Reshaping a nanobody against a protein-tyrosine-phosphatase

The target, a protein-tyrosine-phosphatase from Pseudomonadota: MVQLPYRSVLFVCLGNICRSPLAEGVFRAVLAGEGKGGHVSIDSAGTNGYHTGEAPDRRSIRVARHHGIDISDQRCRQLTPGDFASFDLILGMDRGNMKAIAARQPAGATATAGLFNELALGEPQEIPDPYYGTDADFERVYRMVLAASKGLSRLF

The starting nanobody: QVQLAETGGGLVQPGGARTLSCAASESVSKLVFVGWYRQAPGKPRELVAEILKSGITIYGDSLKGRFTISRDNAANTVNLQMNNLAPEDTALYYCNAELLRDLDFTDYWGQGTQVTVSS

This is the structural model for those sequences.
């Protein structure tokens, strides 16, 4: 079986302020550490546009920075129909994200959509929304995103 | 600790075929990555094939579709079917696996099995 290389990925969560900005930053760092990052397009978006134009949640910025990753220059945006043509992979954090992605996917779209943990690691678990949580919840999300990013890098 | 045991090596004539098998002490369905690497004398170890827990397979660039990796959950093995073997395929073939526990990857290697293609 021939495995086609992926060259682009869009990480999606609800608001694009907590989980998907962190996933974008962490995956970029993982690829860079493996010498793979030069030709890979990496971005993030939300299923809604409520936070459009805002930086990521301060707690996501803080946990990323604690691990040497700066996501503070990212700006929130909403998923668009064009994304389904621009990205090889569109990865949701939870099943609510996957439902919203499916509802927005244009007919004939070429992007592969899937749950981040499942595609990267074969794990059915979701990456939980830390929005109402503590710093410990943001640290746990970071570690889940890191493990999934290491698995995902094998496909790039 | 995961233990990996390779079988199926030996001497083979050019153009021949051989199946390598890797038996694991853990269920192969729990391994995030499992696959085969090879090392010829004087050369660096190189990826031959890998199968992810998701079922996705990855092959090293030099193989040109001659090799197939598969996971057999019933036998608890990961198998490498090698076809149209040539002297450049002579190498020590290693099974490798990675297990994820508490969000940390741990890497395991077998002792290797020798495949020798007569010249």
């Amino acid at each position: 079986m021939v495995q086609l290389p992926y060259r682009s990925v869009l990480f999606v969560c609800l608001g694009n302020i907590c989980r998907s900005p962190l996933a974008e930053g962490v995956f970029r760092a993982v690829l860079a550490g493996e010498g793979k990052g030069g030709h890979v397009s990496i971005d993030s978006a939300g299923t809604n546009g409520y936070h459009t134009g805002e930086a990521p949640d301060r707690r996501s910025i803080r946990v990323a920075r604690h691990h040497g990753i700066d996501i503070s220059d990212q700006r929130c945006r909403q998923l668009t129909p064009g994304d389904f043509a621009s990205f090889d992979l569109i990865l949701g954090m939870d099943r609510g994200n996957m439902k919203a992605i499916a509802a927005r996917q244009p007919a004939g779209a070429t992007a592969t959509a899937g749950l981040f943990n499942e595609l990267a690691l074969g794990e059915p678990q979701e990456i939980p929304d830390p929005y109402y949580g503590t710093d410990a919840d943001f640290e746990r999300v970071y570690r889940m995103v890191l493990a999934a990013s290491k698995g995902l890098s094998r496909l790039f | 600790q995961v233990q990996l045991a390779e079988t199926g090596g030996g001497l083979v004539q050019p153009g021949g075929a051989r199946t390598l098998s890797c038996a694991a002490s853990e269920s192969v369905s729990k391994l995030v990555f499992v696959g085969w690497y090879r090392q010829a004398p004087g050369k660096p170890r190189e990826l031959v094939a890998e199968i992810l827990k998701s079922g996705i397979t990855i092959y090293g660039d030099s193989l040109k579709g001659r090799f197939t990796i598969s996971r057999d959950n019933a036998a608890n093995t990961v198998n490498l079917q090698m076809n149209n073997l040539a002297p450049e395929d002579t190498a020590l073939y290693y099974c490798n696996a990675e297990l994820l526990r508490d969000l940390d990857f741990t890497d395991y290697w077998g002792q290797g099995t020798q495949v020798t293609v007569s010249s």

All structures and binding effects here are computed predictions, however plausible, and none has been measured. Residues are numbered sequentially along each chain, without an antibody numbering scheme.

The site is mostly helical, with nonpolar surface at target L121, M144, A147, G151 and L155 and charges at E123, R143, K150 and R154. In the binder's CDR1 loop, V32 rests on target L121, and F33 on G151 and R154. In CDR2, L52 and I56 meet target L155, I58 lies against R154, and K53 touches G122 and pairs with E123. In CDR3, L100, L103 and F105 together cover target L121, R143, M144, A147 and K150. Binder E50 and E98 both form salt bridges with target R154.

Each round makes replacements in the reference, the best binder so far, and is judged against it. The starting design is the first reference.

What do L100->F and L103->K do together in CDR3? They are expected to hurt badly. In the reference, binder L100 sits against target L121 and A147, and binder L103 against R143 and M144. The variant cannot be placed reliably, so its contacts are unknown. The ring may crowd its neighbours, or the lysine may be repelled by target R143, but the round cannot separate the two.

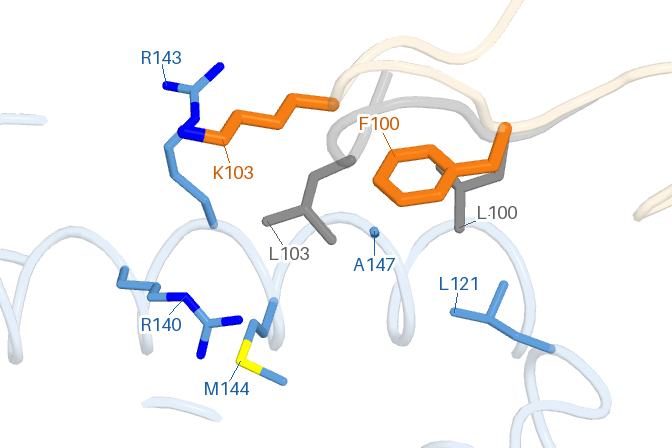
L100->F and L103->K are overlaid on the reference pose near target L121, R143, M144 and A147, with old side chains gray, new ones orange and target residues blue. Only one of the repeated predictions is pictured each time, with dashes for its possible hydrogen bonds; the text follows the consensus of the predictions, so the two can differ.

How does L100->M fare alone? It is expected to hurt. Methionine keeps the contact with target L121 but gives up A147. Although it is also nonpolar, its flexible, unbranched chain probably fills this space less well than leucine does.

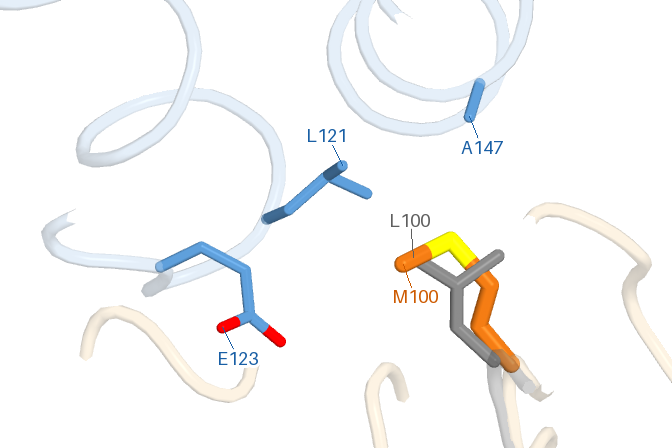
L100->M is shown beside target L121, E123 and A147.

What about L100->V? This too is expected to hurt. Where leucine reaches both target L121 and A147, valine only grazes L121. Being a carbon shorter, it seems to lack the reach.

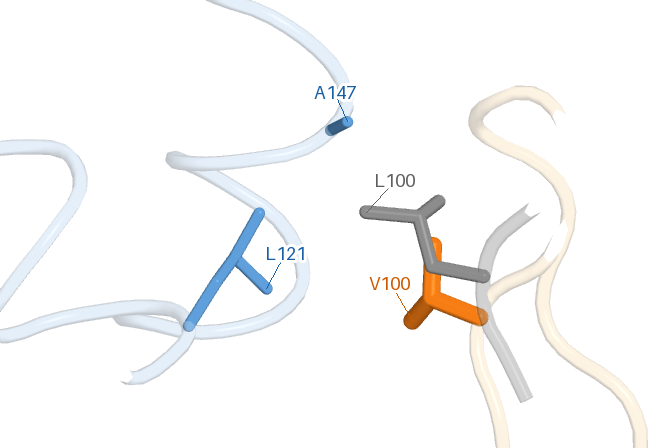
L100->V is shown with target L121 and A147.

What follows from E98->P in CDR3? It is expected to hurt greatly. The glutamate's salt bridge to target R154 is no longer possible, and no dependable pose emerges. Proline both removes the charge and constrains the backbone, so lost pairing, a distorted loop or both could be responsible.

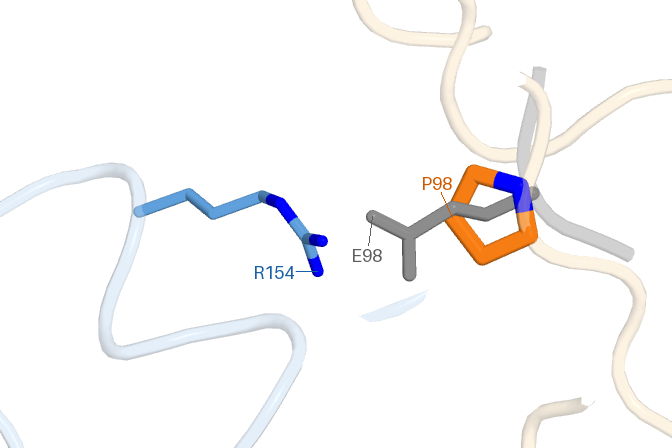
E98->P is drawn next to target R154.

Does Y59->W in CDR2 make a difference? The replacement is expected to hurt. Tyrosine has no lasting contact with the target, and tryptophan merely brushes target V2. These contacts do not explain the result.

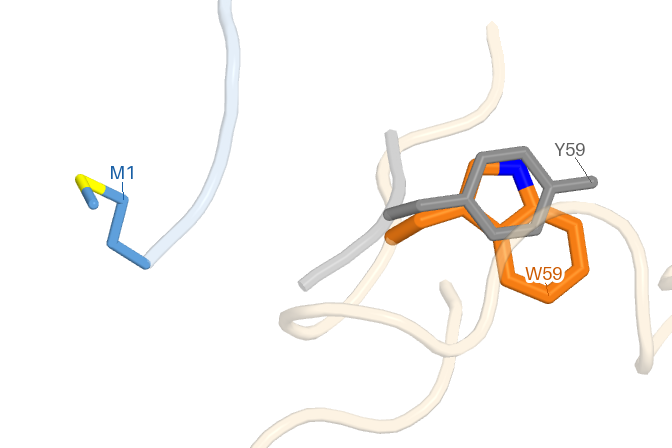
Y59->W is drawn with target M1.

How does CDR3 respond to L100->Y? The replacement is expected to hurt by a wide margin. Leucine's fit against target L121 and A147 gives way to a complex too uncertain to interpret. Methionine, valine and tyrosine all fall short, which suggests that leucine's particular size and shape matter, with a bulky ring hardest to accommodate.

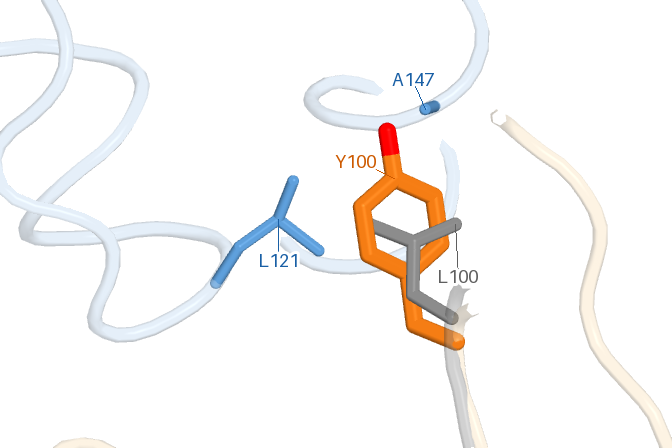
L100->Y appears beside target L121 and A147.

What happens with L31->F in CDR1 and L103->G in CDR3? The pair is expected to hurt severely. Binder L31 has no regular target partner, whereas L103 rests on target R143 and M144, and the variant has no trustworthy pose. Glycine removes that side chain and may loosen the loop, though the new phenylalanine could also contribute.

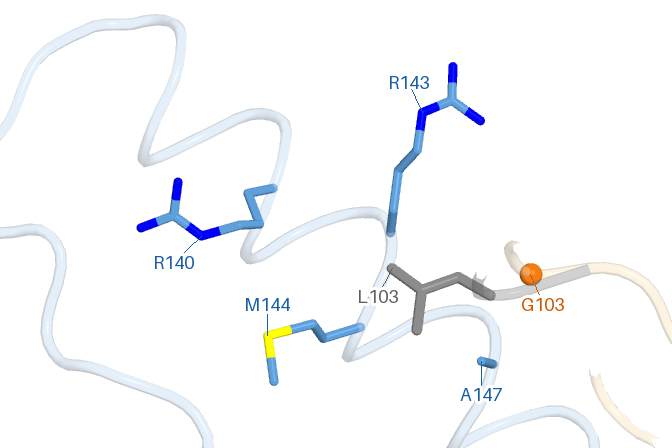
L103->G is shown near target R140, R143, M144 and A147.

Where do F33->E in CDR1 and I56->V in CDR2 lead? Together they are expected to hurt. Glutamate still lies against target R154 but loses the ring's contact with G151. Isoleucine sits firmly on target L155, while the shorter valine only skims L4 and L155. Binder V32 also slips off target L121. Both replacements shed nonpolar surface, so either may be responsible, and the new negative charge forms no salt bridge with target R154 in return.

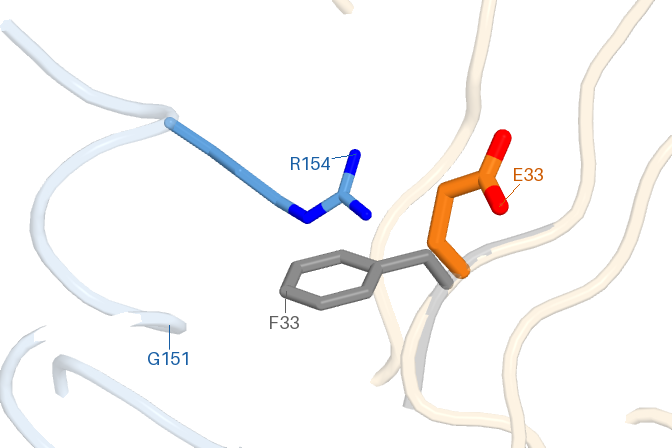
F33->E is shown with target G151 and R154.

And L100->A combined with L103->P? These are expected to hurt a great deal. The leucines covering target L121, A147, R143 and M144 are both gone, and the binder's placement is uncertain. Alanine offers little surface and proline may bend CDR3, but their effects cannot be told apart. The starting design is still the reference.

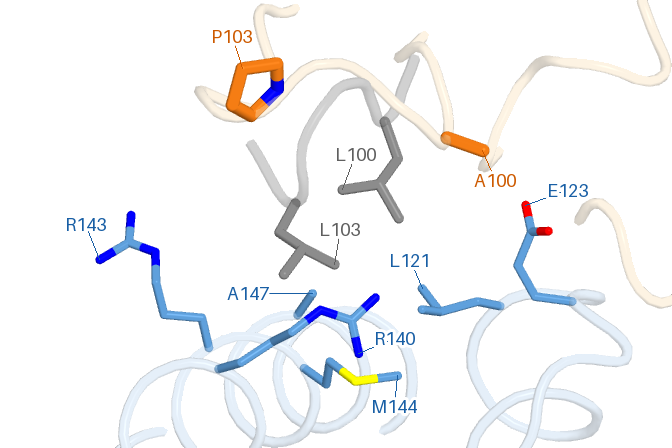
L100->A and L103->P are overlaid on the reference pose near target L121, R143, M144 and A147.

What does L103->W do? It is expected to help, and the variant becomes the reference. Tryptophan keeps leucine's contacts with target R143 and M144 and adds N117, L121, Q125 and A147. Its broad double ring appears to span two helices where leucine reaches only one. Next door, binder D102 gains a salt bridge to target R143, while binder L100 loses its contact with L121. The wider coverage and new charge pair probably outweigh that loss.

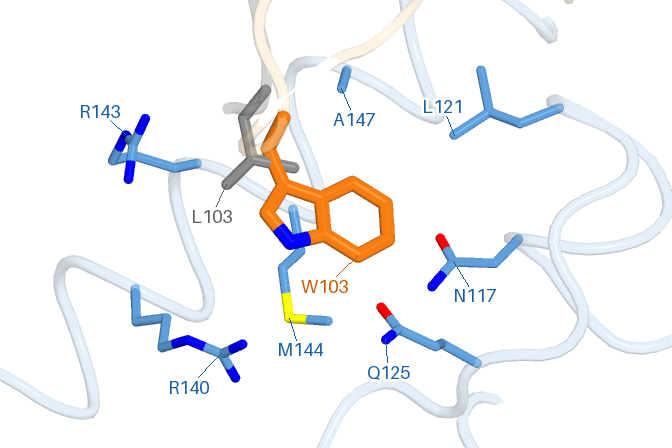
L103->W is drawn among target N117, L121, Q125, R143, M144 and A147.

How do V32->A in CDR1 and D102->Y in CDR3 fare? They are expected to hurt heavily. Alanine no longer reaches target L121 as valine does. Aspartate holds target R143 through a salt bridge and a backbone hydrogen bond, and tyrosine trades both for packing against R140, R143 and M144. The binder also shifts: its L52 and L100 gain contacts, while F33, K53 and W103 each lose a partner. Losing the polar anchor is a plausible cause, but the smaller side chain at position 32 may share the blame.

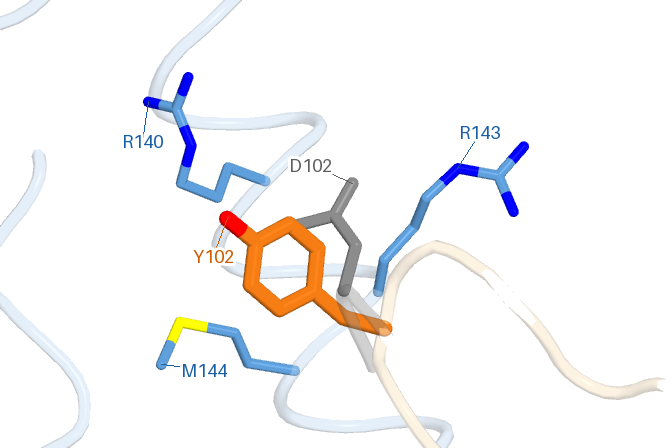
D102->Y is shown near target R140, R143 and M144, with the old binder laid onto the new pose.

What comes of D102->N with W103->L? This pair is expected to hurt. Leucine retreats to target R143 and M144, giving up the tryptophan's contacts with N117, L121, Q125 and A147. Neutral asparagine keeps neither of the aspartate's bonds to target R143. Undoing the tryptophan could account for the result by itself, so the value of the charge is not isolated.

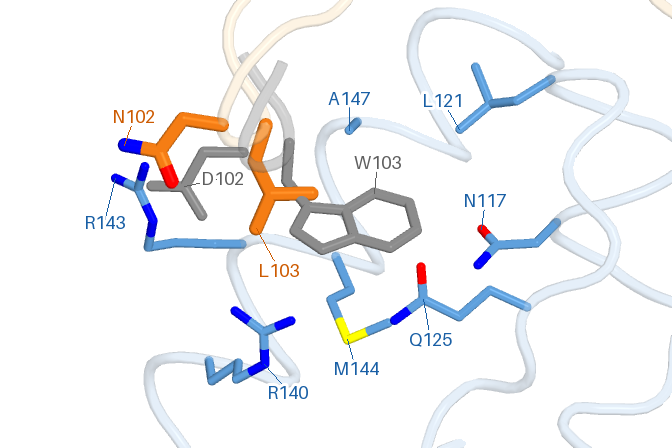
D102->N and W103->L appear with target N117, L121, Q125, R143, M144 and A147.

Does V32->T in CDR1 make a difference? It is expected to help, and T32 joins W103 in the reference. Threonine has nearly the shape of valine, with a hydroxyl in place of a methyl, and both rest on target L121. The contacts do not explain the gain, though a partly polar side chain may suit a position near the charged target E123.

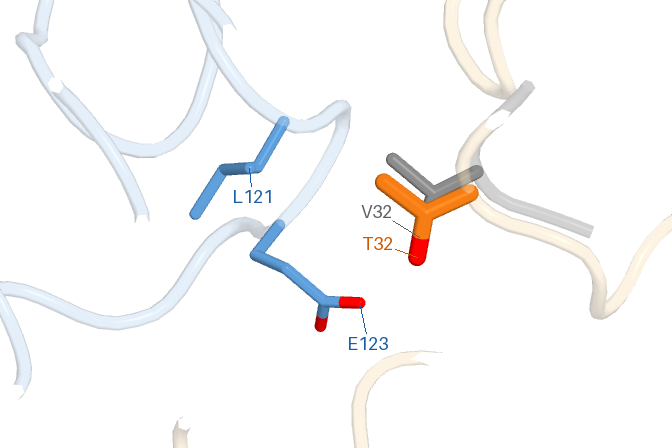
V32->T is shown beside target L121 and E123.

What about its neighbour, with F33->S? The change is expected to hurt. Phenylalanine covers target G151 and R154, whereas serine hardly reaches R154. Binder T32 also loses target L121, and new contacts from binder L52 and I58 to target R154 do not make up the difference. Glycine has no side chain, so target G151 probably leaves a hollow that a ring can fill and serine cannot.

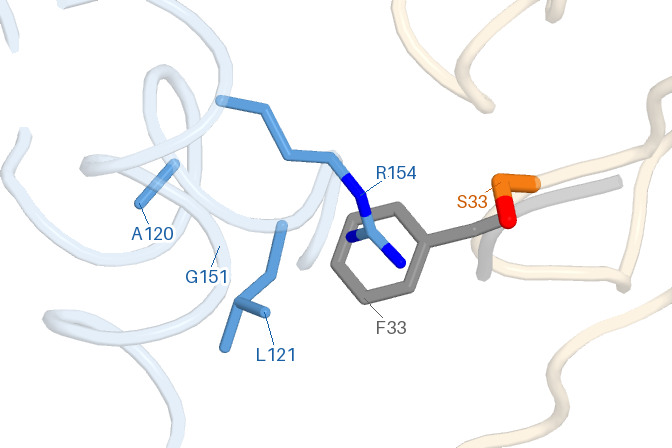
F33->S is drawn with target A120, L121, G151 and R154.

How does F33->I compare with the reference? It is also expected to hurt. Isoleucine stays against target R154, and binder I58 gains a contact there, but G151 is left uncovered. Glutamate, serine and isoleucine all miss that glycine, which suggests that the ring's reach and flat shape matter beyond its nonpolar character.

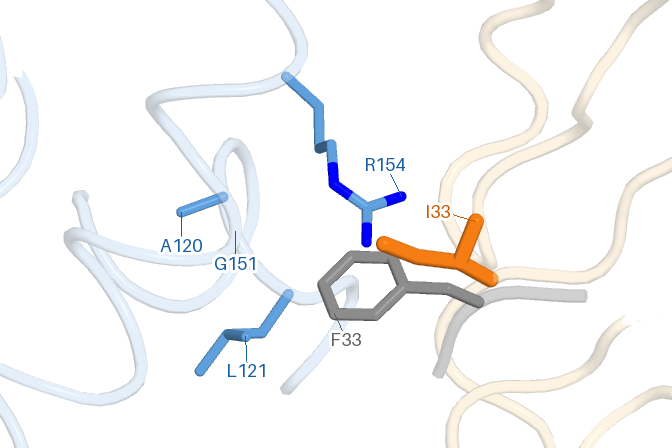
F33->I is shown near target A120, L121, G151 and R154.

What do I58->V in CDR2 and D104->E in CDR3 do together? They are expected to help, and both enter the reference. Like isoleucine, valine only grazes target L4, R154 and L155, and like aspartate, glutamate only brushes R143. Elsewhere, binder L52 settles against target L155. A smaller neighbour might give it room, but the replaced residues' own contacts explain little, and neither replacement can be credited alone.

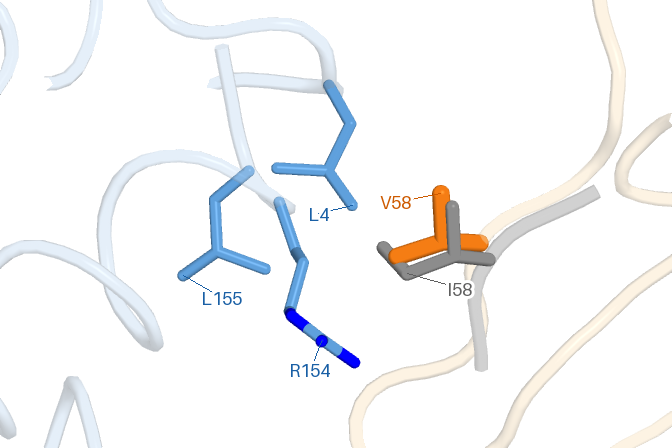
I58->V appears beside target L4, R154 and L155.

The best design overall carries V32->T, I58->V, L103->W and D104->E. Together these are expected to help greatly relative to the start, and the interface is predicted with confidence.

Its sequence: QVQLAETGGGLVQPGGARTLSCAASESVSKLTFVGWYRQAPGKPRELVAEILKSGITVYGDSLKGRFTISRDNAANTVNLQMNNLAPEDTALYYCNAELLRDWEFTDYWGQGTQVTVSS

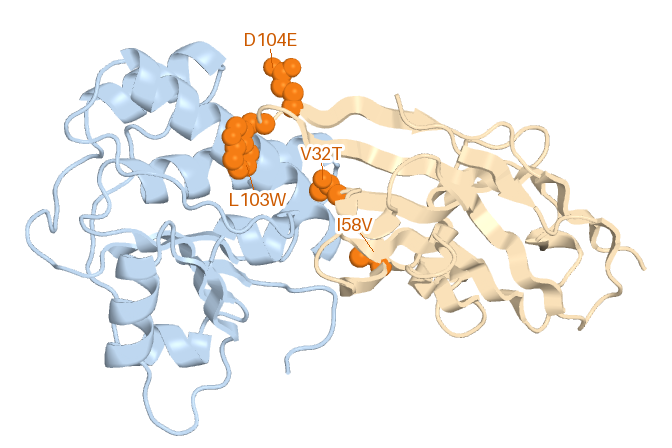
The whole final complex is shown with the target pale blue, the binder pale orange and the side chains that differ from the start as orange spheres.

Against this target, the predictions favor aromatic side chains laid across the helices: tryptophan at binder position 103 over target N117, L121, Q125, R143 and M144, and phenylalanine at 33 over G151 and R154. They prefer leucine at 100, threonine at 32, and valine at 58 together with glutamate at 104. Binder F105 on target L121, A147 and K150, and binder L52 and I56 on target L155, complete the nonpolar surface, though none is tested alone.

Matched charges surround this packing in the model: binder E50 and E98 with target R154, binder D102 with target R143, and binder K53 with target E123. The predictions disfavor removing the ring at 33, putting a ring or a shorter chain at 100, proline at 98 and tryptophan at 59. Lysine, glycine or proline at 103, alanine at 32 and loss of the charge at 102 also look worth avoiding, although each is seen only alongside another replacement.